# Single swaps in a nanobody against a YCII-related protein

The target is a bacterial YCII-related domain-containing protein.

Target sequence: MQYLLLIYRNEADLAHANPEERKKISAEYGAYTQSIIQSGHFKAGDGLQPTSTATTVRVRDGKMLTTDGPFAETREQLAGYYLVDAKDLDTALGLAARIPGAKTGSIEVRPVMIYDN

Starting nanobody, numbered sequentially along the chain: AVQLQASGGGFVQPGGSLRLSCAASGFTVSNYFMNWFRQAPGKEREFVSEISWGGGITYYADSVKGRFTISRDNSKNTVYLQMNSLRAEDTATYYCAKEKDNNIMGPIEYYWGQGTQVTVSS

Predicted structure:
């Protein structure tokens, strides 16, 4: 089964991190990613740029409408994701708990729709 | 296309001052970590200073702290490095750099500008 692990954090915390702290966090994510590749759970994952680079698109009456920023204002902002293959929800929760961002933010675990024949 | 054009280098006596400029195009400087690095002949490129996206929090290498100031002017899409109390050991080619995507989940990578030479000599 596939699960999406959505990483949420307060963006202001990242802006206040010094360069050495940012390198440490980058290394922790690298080590985490390698560990879930080695265990066979990794399918995909990446970080996202800050919400200041986001654009929201809607189509209304056949017209494309764009607004700057993310869809919603939140206390924690979507910062990245992993797509994992896990046996069950308990396994996916265990993978989520090991994400470096779980200590300072939140990880939303969402099962992906099943498209097996 | 991302372009970074560094300028303002030159010859200066010890104790003097210079201001470097990095004019950017193809992106908004306030959305990214922006950096100055330097490279002296025969040495590796080293970190000098960084300004964060958003609020513009600044960081400095110990060797320049208190003498150099990084800043930006968002209306001109330009980053500056004010260098005061210059010393002979500050002689180097100075590079402006942009972090590619501010991605904490991967390696930190940069777009580099052209260097500008700073020479501090009697």
């Amino acid at each position: 089964m596939q699960y999406l692990l959505l990483i949420y954090r307060n963006e202001a915390d990242l802006a206040h991190a010094n360069p050495e702290e940012r390198k440490k966090i980058s290394a922790e994510y690298g080590a985490y990613t390698q560990s879930i590749i080695q265990s066979g759970h990794f399918k995909a994952g990446d970080g996202l740029q800050p919400t200041s680079t986001a654009t929201t698109v809607r189509v209304r009456d056949g017209k494309m409408l764009t607004t700057d920023g993310p869809f919603a204002e939140t206390r924690e902002q979507l910062a990245g994701y992993y797509l994992v293959d896990a046996k069950d929800l308990d396994t996916a929760l265990g993978l989520a708990a090991r994400i470096p961002g779980a200590k300072t933010g939140s990880i939303e675990v969402r099962p992906v729709m099943i498209y097996d024949n | 296309a991302v372009q970074l054009q560094a300028s303002g280098g030159g010859f200066v006596q010890p104790g003097g001052s210079l201001r470097l400029s990095c004019a950017a195009s193809g992106f908004t400087v306030s959305n990214y970590f922006m950096n100055w690095f330097r490279q002296a002949p025969g040495k590796e490129r080293e970190f000098v200073s960084e300004i964060s996206w958003g609020g513009g929090i600044t960081y400095y290498a110990d060797s320049v702290k208190g003498r150099f100031t990084i800043s930006r002017d968002n209306s001109k899409n330009t980053v500056y490095l004010q260098m005061n109390s210059l010393r002979a050991e500050d002689t180097a080619t100075y590079y402006c750099a942009k972090e590619k995507d501010n991605n904490i989940m991967g390696p930190i990578e940069y777009y580099w500008g052209q260097g500008t030479q700073v020479t501090v000599s009697s």

All structures and binding outcomes described here are computed predictions, not measurements.

## M to I at position 105

In the binder's CDR3 loop, M105 rests against target I7, Y29, D46, G47 and Y82. Swapping it for isoleucine reduces predicted binding. The variant has no reliable modelled placement, so contacts cannot explain the loss, and the starting design remains the current lead.

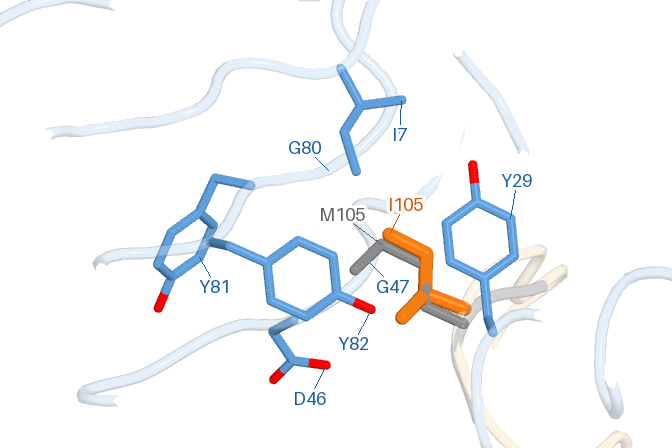
M (gray) to I (orange) at position 105, with target residues including I7, Y29 and Y82 in blue. The close-ups each come from a single predicted structure, whose polar contacts are dashed; some don't hold up in repeat predictions, and the text doesn't count them.

## Y to I at position 59

Y59 in CDR2 hydrogen-bonds to the backbone of target H16 and N18 and lies along A17, N18 and P19. The predicted effect of isoleucine is negative. No dependable complex emerges, perhaps because isoleucine offers neither a flat ring nor a hydrogen-bonding group.

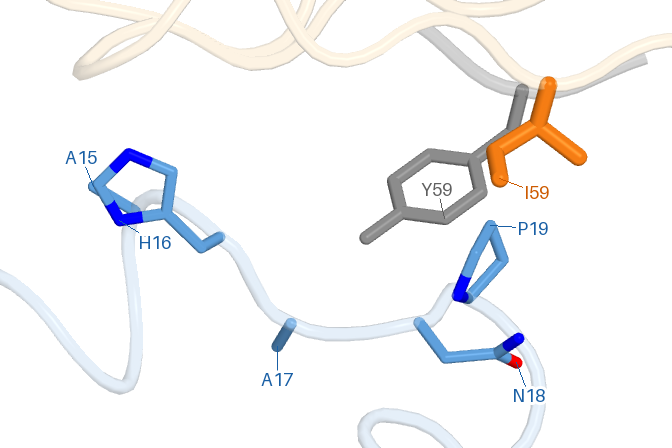
Y to I at position 59, beside target residues A15 through P19.

## N to L at position 31

N31 in CDR1 hydrogen-bonds to target S52 and touches T53. With leucine here, predicted binding is essentially unchanged. L31 touches both residues without the hydrogen bond, suggesting that the bond contributes little. The swap is not kept.

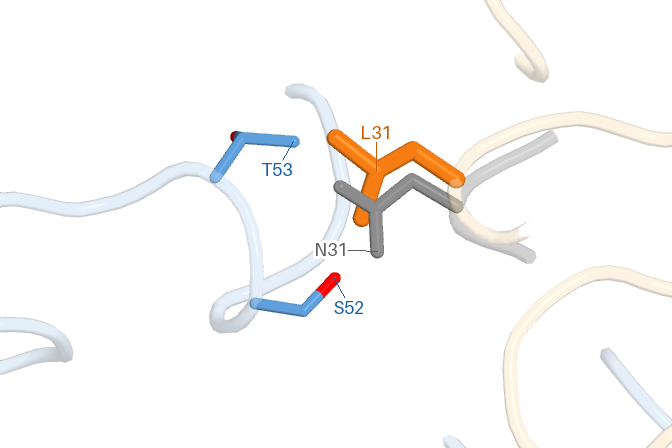
N to L at position 31, with target S52 and T53.

## Y to H at position 59

Histidine replaces the CDR2 tyrosine that lies along target H16 through P19. This swap is predicted to boost binding, and the variant becomes the current lead. H59 keeps the hydrogen bond to the target's H16 backbone and contacts H16, N18 and P19. Its smaller polar ring may fit this stretch better, even without the bond to N18.

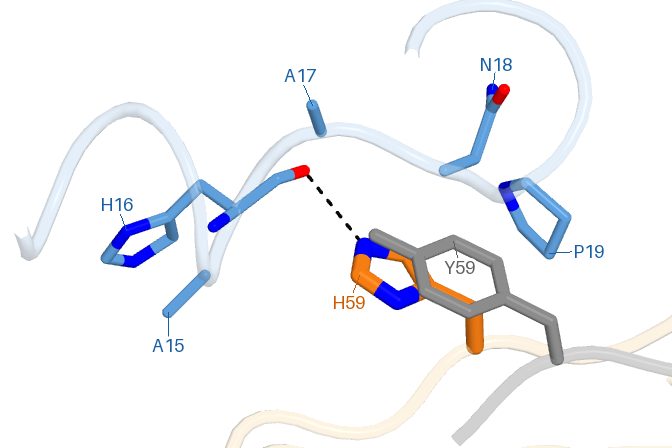
Y to H at position 59, with target H16, N18 and P19.

## F to Y at position 33

F33 in CDR1 sits against target A15 and R22. Tyrosine leaves predicted affinity about level. Y33 retains the R22 contact and adds a hydrogen bond to the backbone of target L14, which may only repay the cost of removing water from the hydroxyl. The current lead keeps phenylalanine.

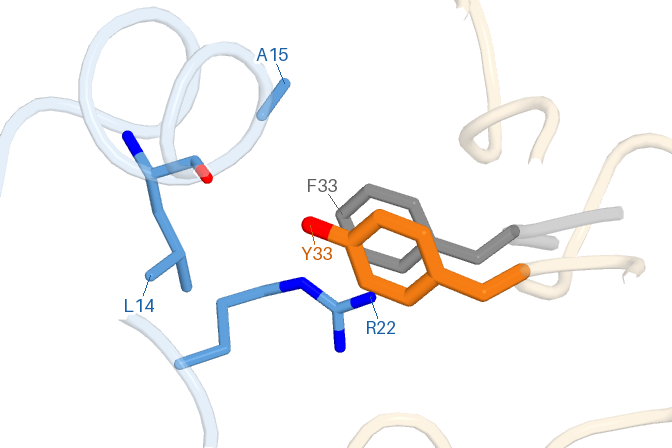
F to Y at position 33, near target L14, A15 and R22.

## H to T at position 59

Threonine replaces H59, which bonds to the target's H16 backbone and touches N18 and P19. Predicted binding is sharply reduced, and the binder cannot be placed with confidence. Threonine can form hydrogen bonds, but is probably too short to cover the same surface.

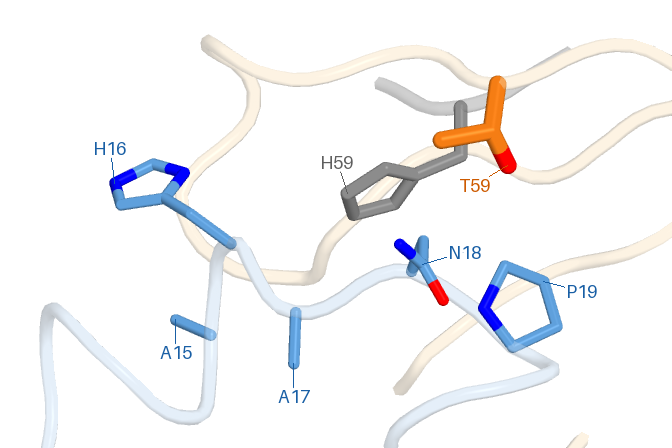
H to T at position 59, alongside target H16 through P19.

## E to D at position 50

E50 in CDR2 forms a salt bridge with target R22 and touches P19. The predicted effect of aspartate is neutral, so glutamate stays. D50 holds the salt bridge but loses P19, while binder I104 gains contact with target R9. Charge appears to matter more than length here.

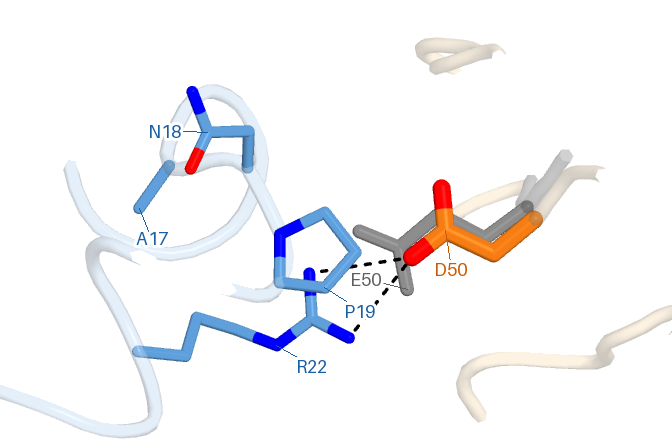
E to D at position 50, with target P19 and R22.

## H to M at position 59

This variant puts methionine where H59 meets target H16, N18 and P19. It is predicted to destabilize the complex greatly, and gives no trustworthy binding geometry. Taken with isoleucine and threonine, this suggests that the site favors a ring capable of hydrogen bonding.

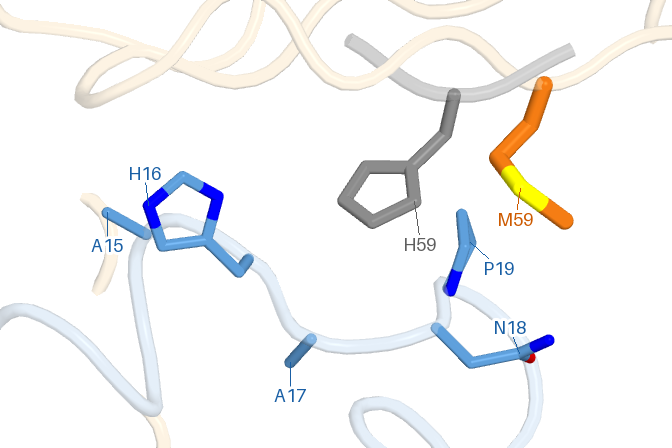
H to M at position 59, next to target H16, N18 and P19.

## M to Y at position 105

Tyrosine takes the place of M105 among target I7, Y29, D46, G47 and Y82. Predicted affinity is much lower. There is no reliable structure to inspect, but a large, rigid ring plausibly overfills the space that methionine occupies.

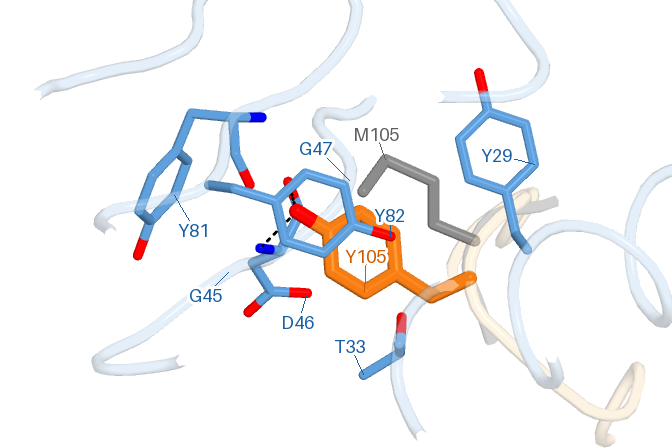
M to Y at position 105, with target Y29, D46, G47 and Y82.

## W to I at position 53

W53 in CDR2 covers target E11, A15 and P50. Isoleucine is predicted to diminish binding. The variant's placement is uncertain, though the smaller side chain probably cannot span the target's helix and the P50 loop as tryptophan does.

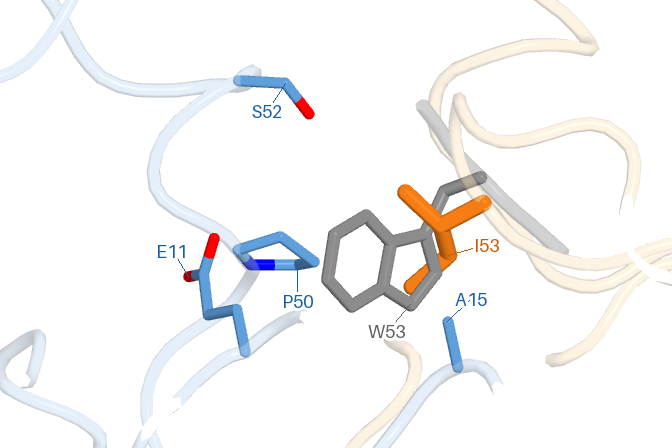
W to I at position 53, among target E11, A15 and P50.

## N to S at position 102

N102 in CDR3 leans on target P50. Serine makes little difference to predicted binding and is not carried forward. S102 still touches P50, and its backbone bonds to target Q49, while binder N103 loses its hydrogen bond to target D46. The gain and loss may cancel.

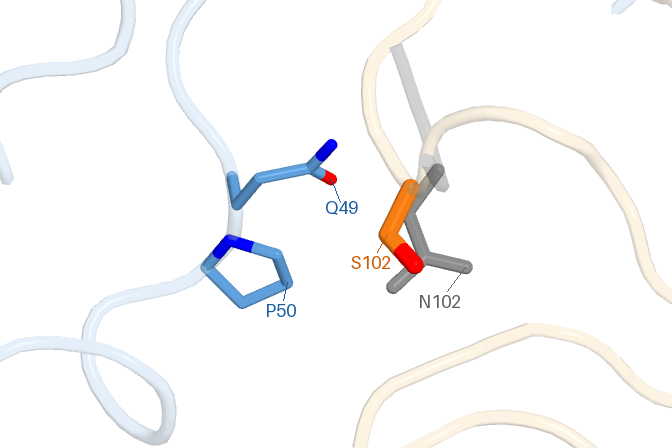
N to S at position 102, with target Q49 and P50.

## E to R at position 99

E99 in CDR3 makes a second salt bridge to target R22. The predicted effect of arginine is strongly negative, and no credible arrangement of the complex is found. Reversing the charge likely turns attraction to R22 into repulsion.

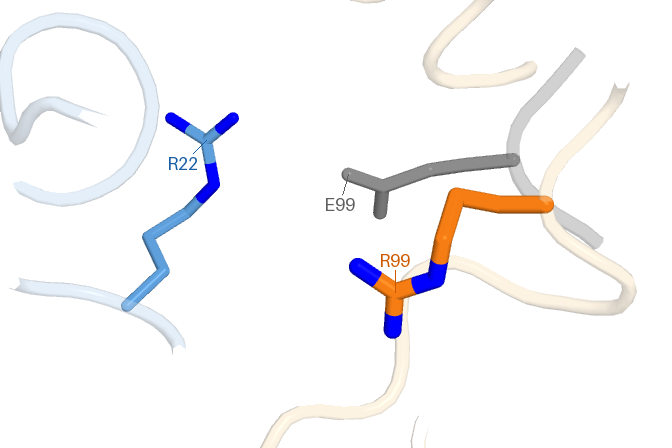
E to R at position 99, with target R22.

## I to D at position 104

I104 in CDR3 makes nonpolar contacts with target L14, R22, I25 and Y29. With aspartate, predicted binding is improved, and the swap joins H59 in the current lead.

D104 gives up Y29 but keeps the other three contacts, adding a salt bridge to target R9 and a backbone-to-backbone hydrogen bond with S26. Nearby, binder D101 and N103 gain hydrogen bonds to target Q49 and the L48 backbone, respectively, while binder N31 lets go of target S52 and T53. Pairing with R9 probably explains why an acid suits this partly hydrophobic site.

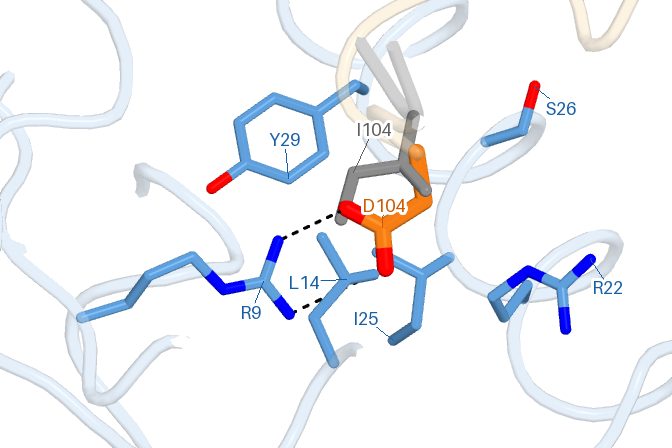
I to D at position 104, with target R9, L14, R22, I25 and S26.

## I to T at position 57

I57 in CDR2 touches target H16. Predicted affinity holds steady with threonine, and the swap is not adopted. T57 keeps the contact and adds a hydrogen bond to H16. Elsewhere, binder I108 gains target K23 and binder S52 loses target A15, changes that may offset each other.

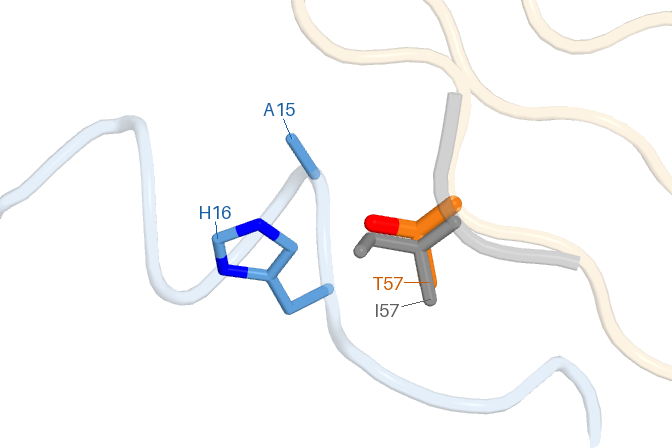
I to T at position 57, beside target A15 and H16.

## Y to H at position 32

Y32 in CDR1 hydrogen-bonds to target Q49. Histidine is predicted to diminish binding markedly. H32 only grazes Q49, presumably because it lacks tyrosine's reach. Contacts also shift at binder F33, D104, M105 and I108, so the lost bond may be only part of the cause.

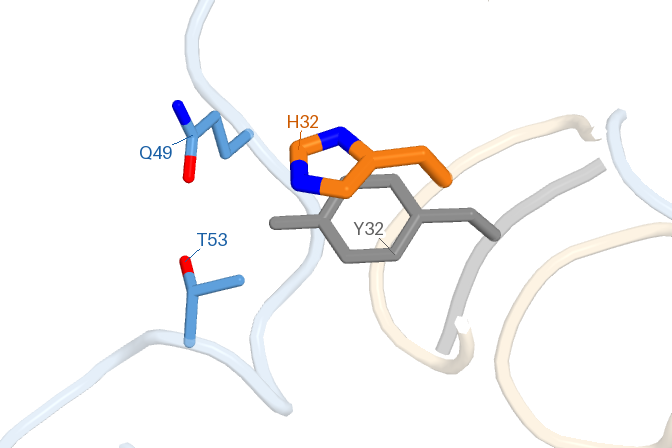
Y to H at position 32, with target Q49 and T53.

## M to I at position 105, with H59 and D104

In the current lead, M105 contacts target I7, Y29, G47 and A79. Isoleucine is now predicted to stabilize the complex, and it is kept. I105 touches the same four residues, while binder I108 gains target K23 and binder W53 loses target L14.

These contacts do not readily explain why the same swap reduces predicted binding in the starting design. Neighboring D104 may seat the loop differently, but H59 is also new, and no variant separates their influence on this swap.

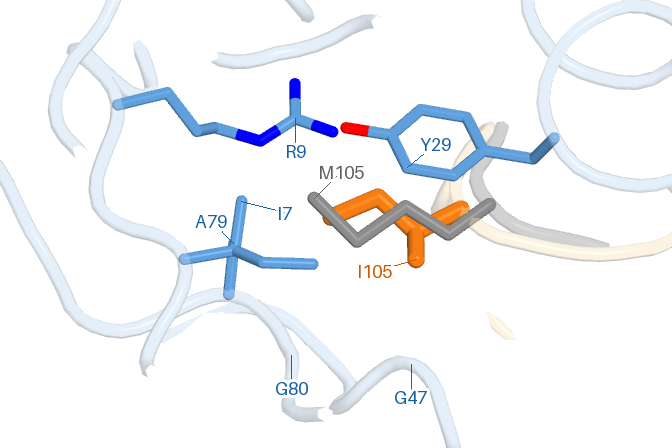
M to I at position 105, with target I7, Y29, G47 and A79.

## The final design

The best design overall carries Y to H at position 59, I to D at position 104 and M to I at position 105. Its predicted binding is greatly improved over the start, and its interface is modelled with moderate confidence.

Final sequence: AVQLQASGGGFVQPGGSLRLSCAASGFTVSNYFMNWFRQAPGKEREFVSEISWGGGITHYADSVKGRFTISRDNSKNTVYLQMNSLRAEDTATYYCAKEKDNNDIGPIEYYWGQGTQVTVSS

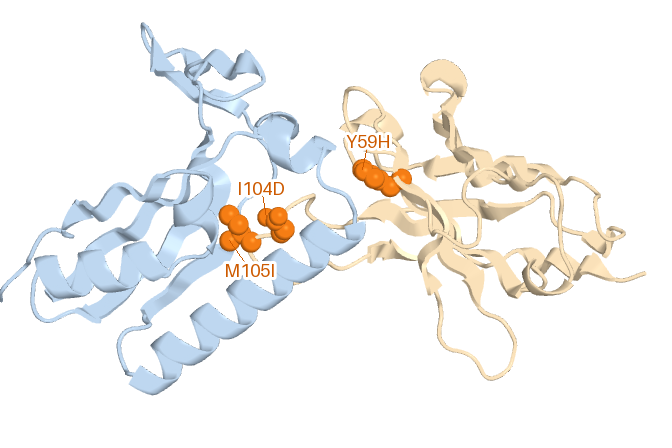
The final complex, with the target pale blue, the binder pale orange and the swapped side chains as orange spheres.

## What this target wants from a binder

The predictions favor acidic side chains facing the target's arginines: binder positions 50 and 99 pair with R22, and position 104 with R9. Either glutamate or aspartate serves at 50.

They also favor rings in CDR2, with tryptophan at 53 and histidine ahead of tyrosine at 59. In the final model, H59 lies against target N18 and P19 without its earlier hydrogen bond, so shape may count most. Position 105 suits a medium-sized hydrophobic residue against target I7 and Y29: methionine in the starting design, isoleucine once H59 and D104 are present. Tyrosine is preferred to histidine at 32, although its bond to target Q49 is absent from the final model.

Swaps predicted to weaken binding, and so best avoided, include a positive charge at 99, ringless side chains at 59, isoleucine at 53 and tyrosine at 105. Extra hydrogen bonds at binder positions 33, 57 and 102 bring no predicted gain.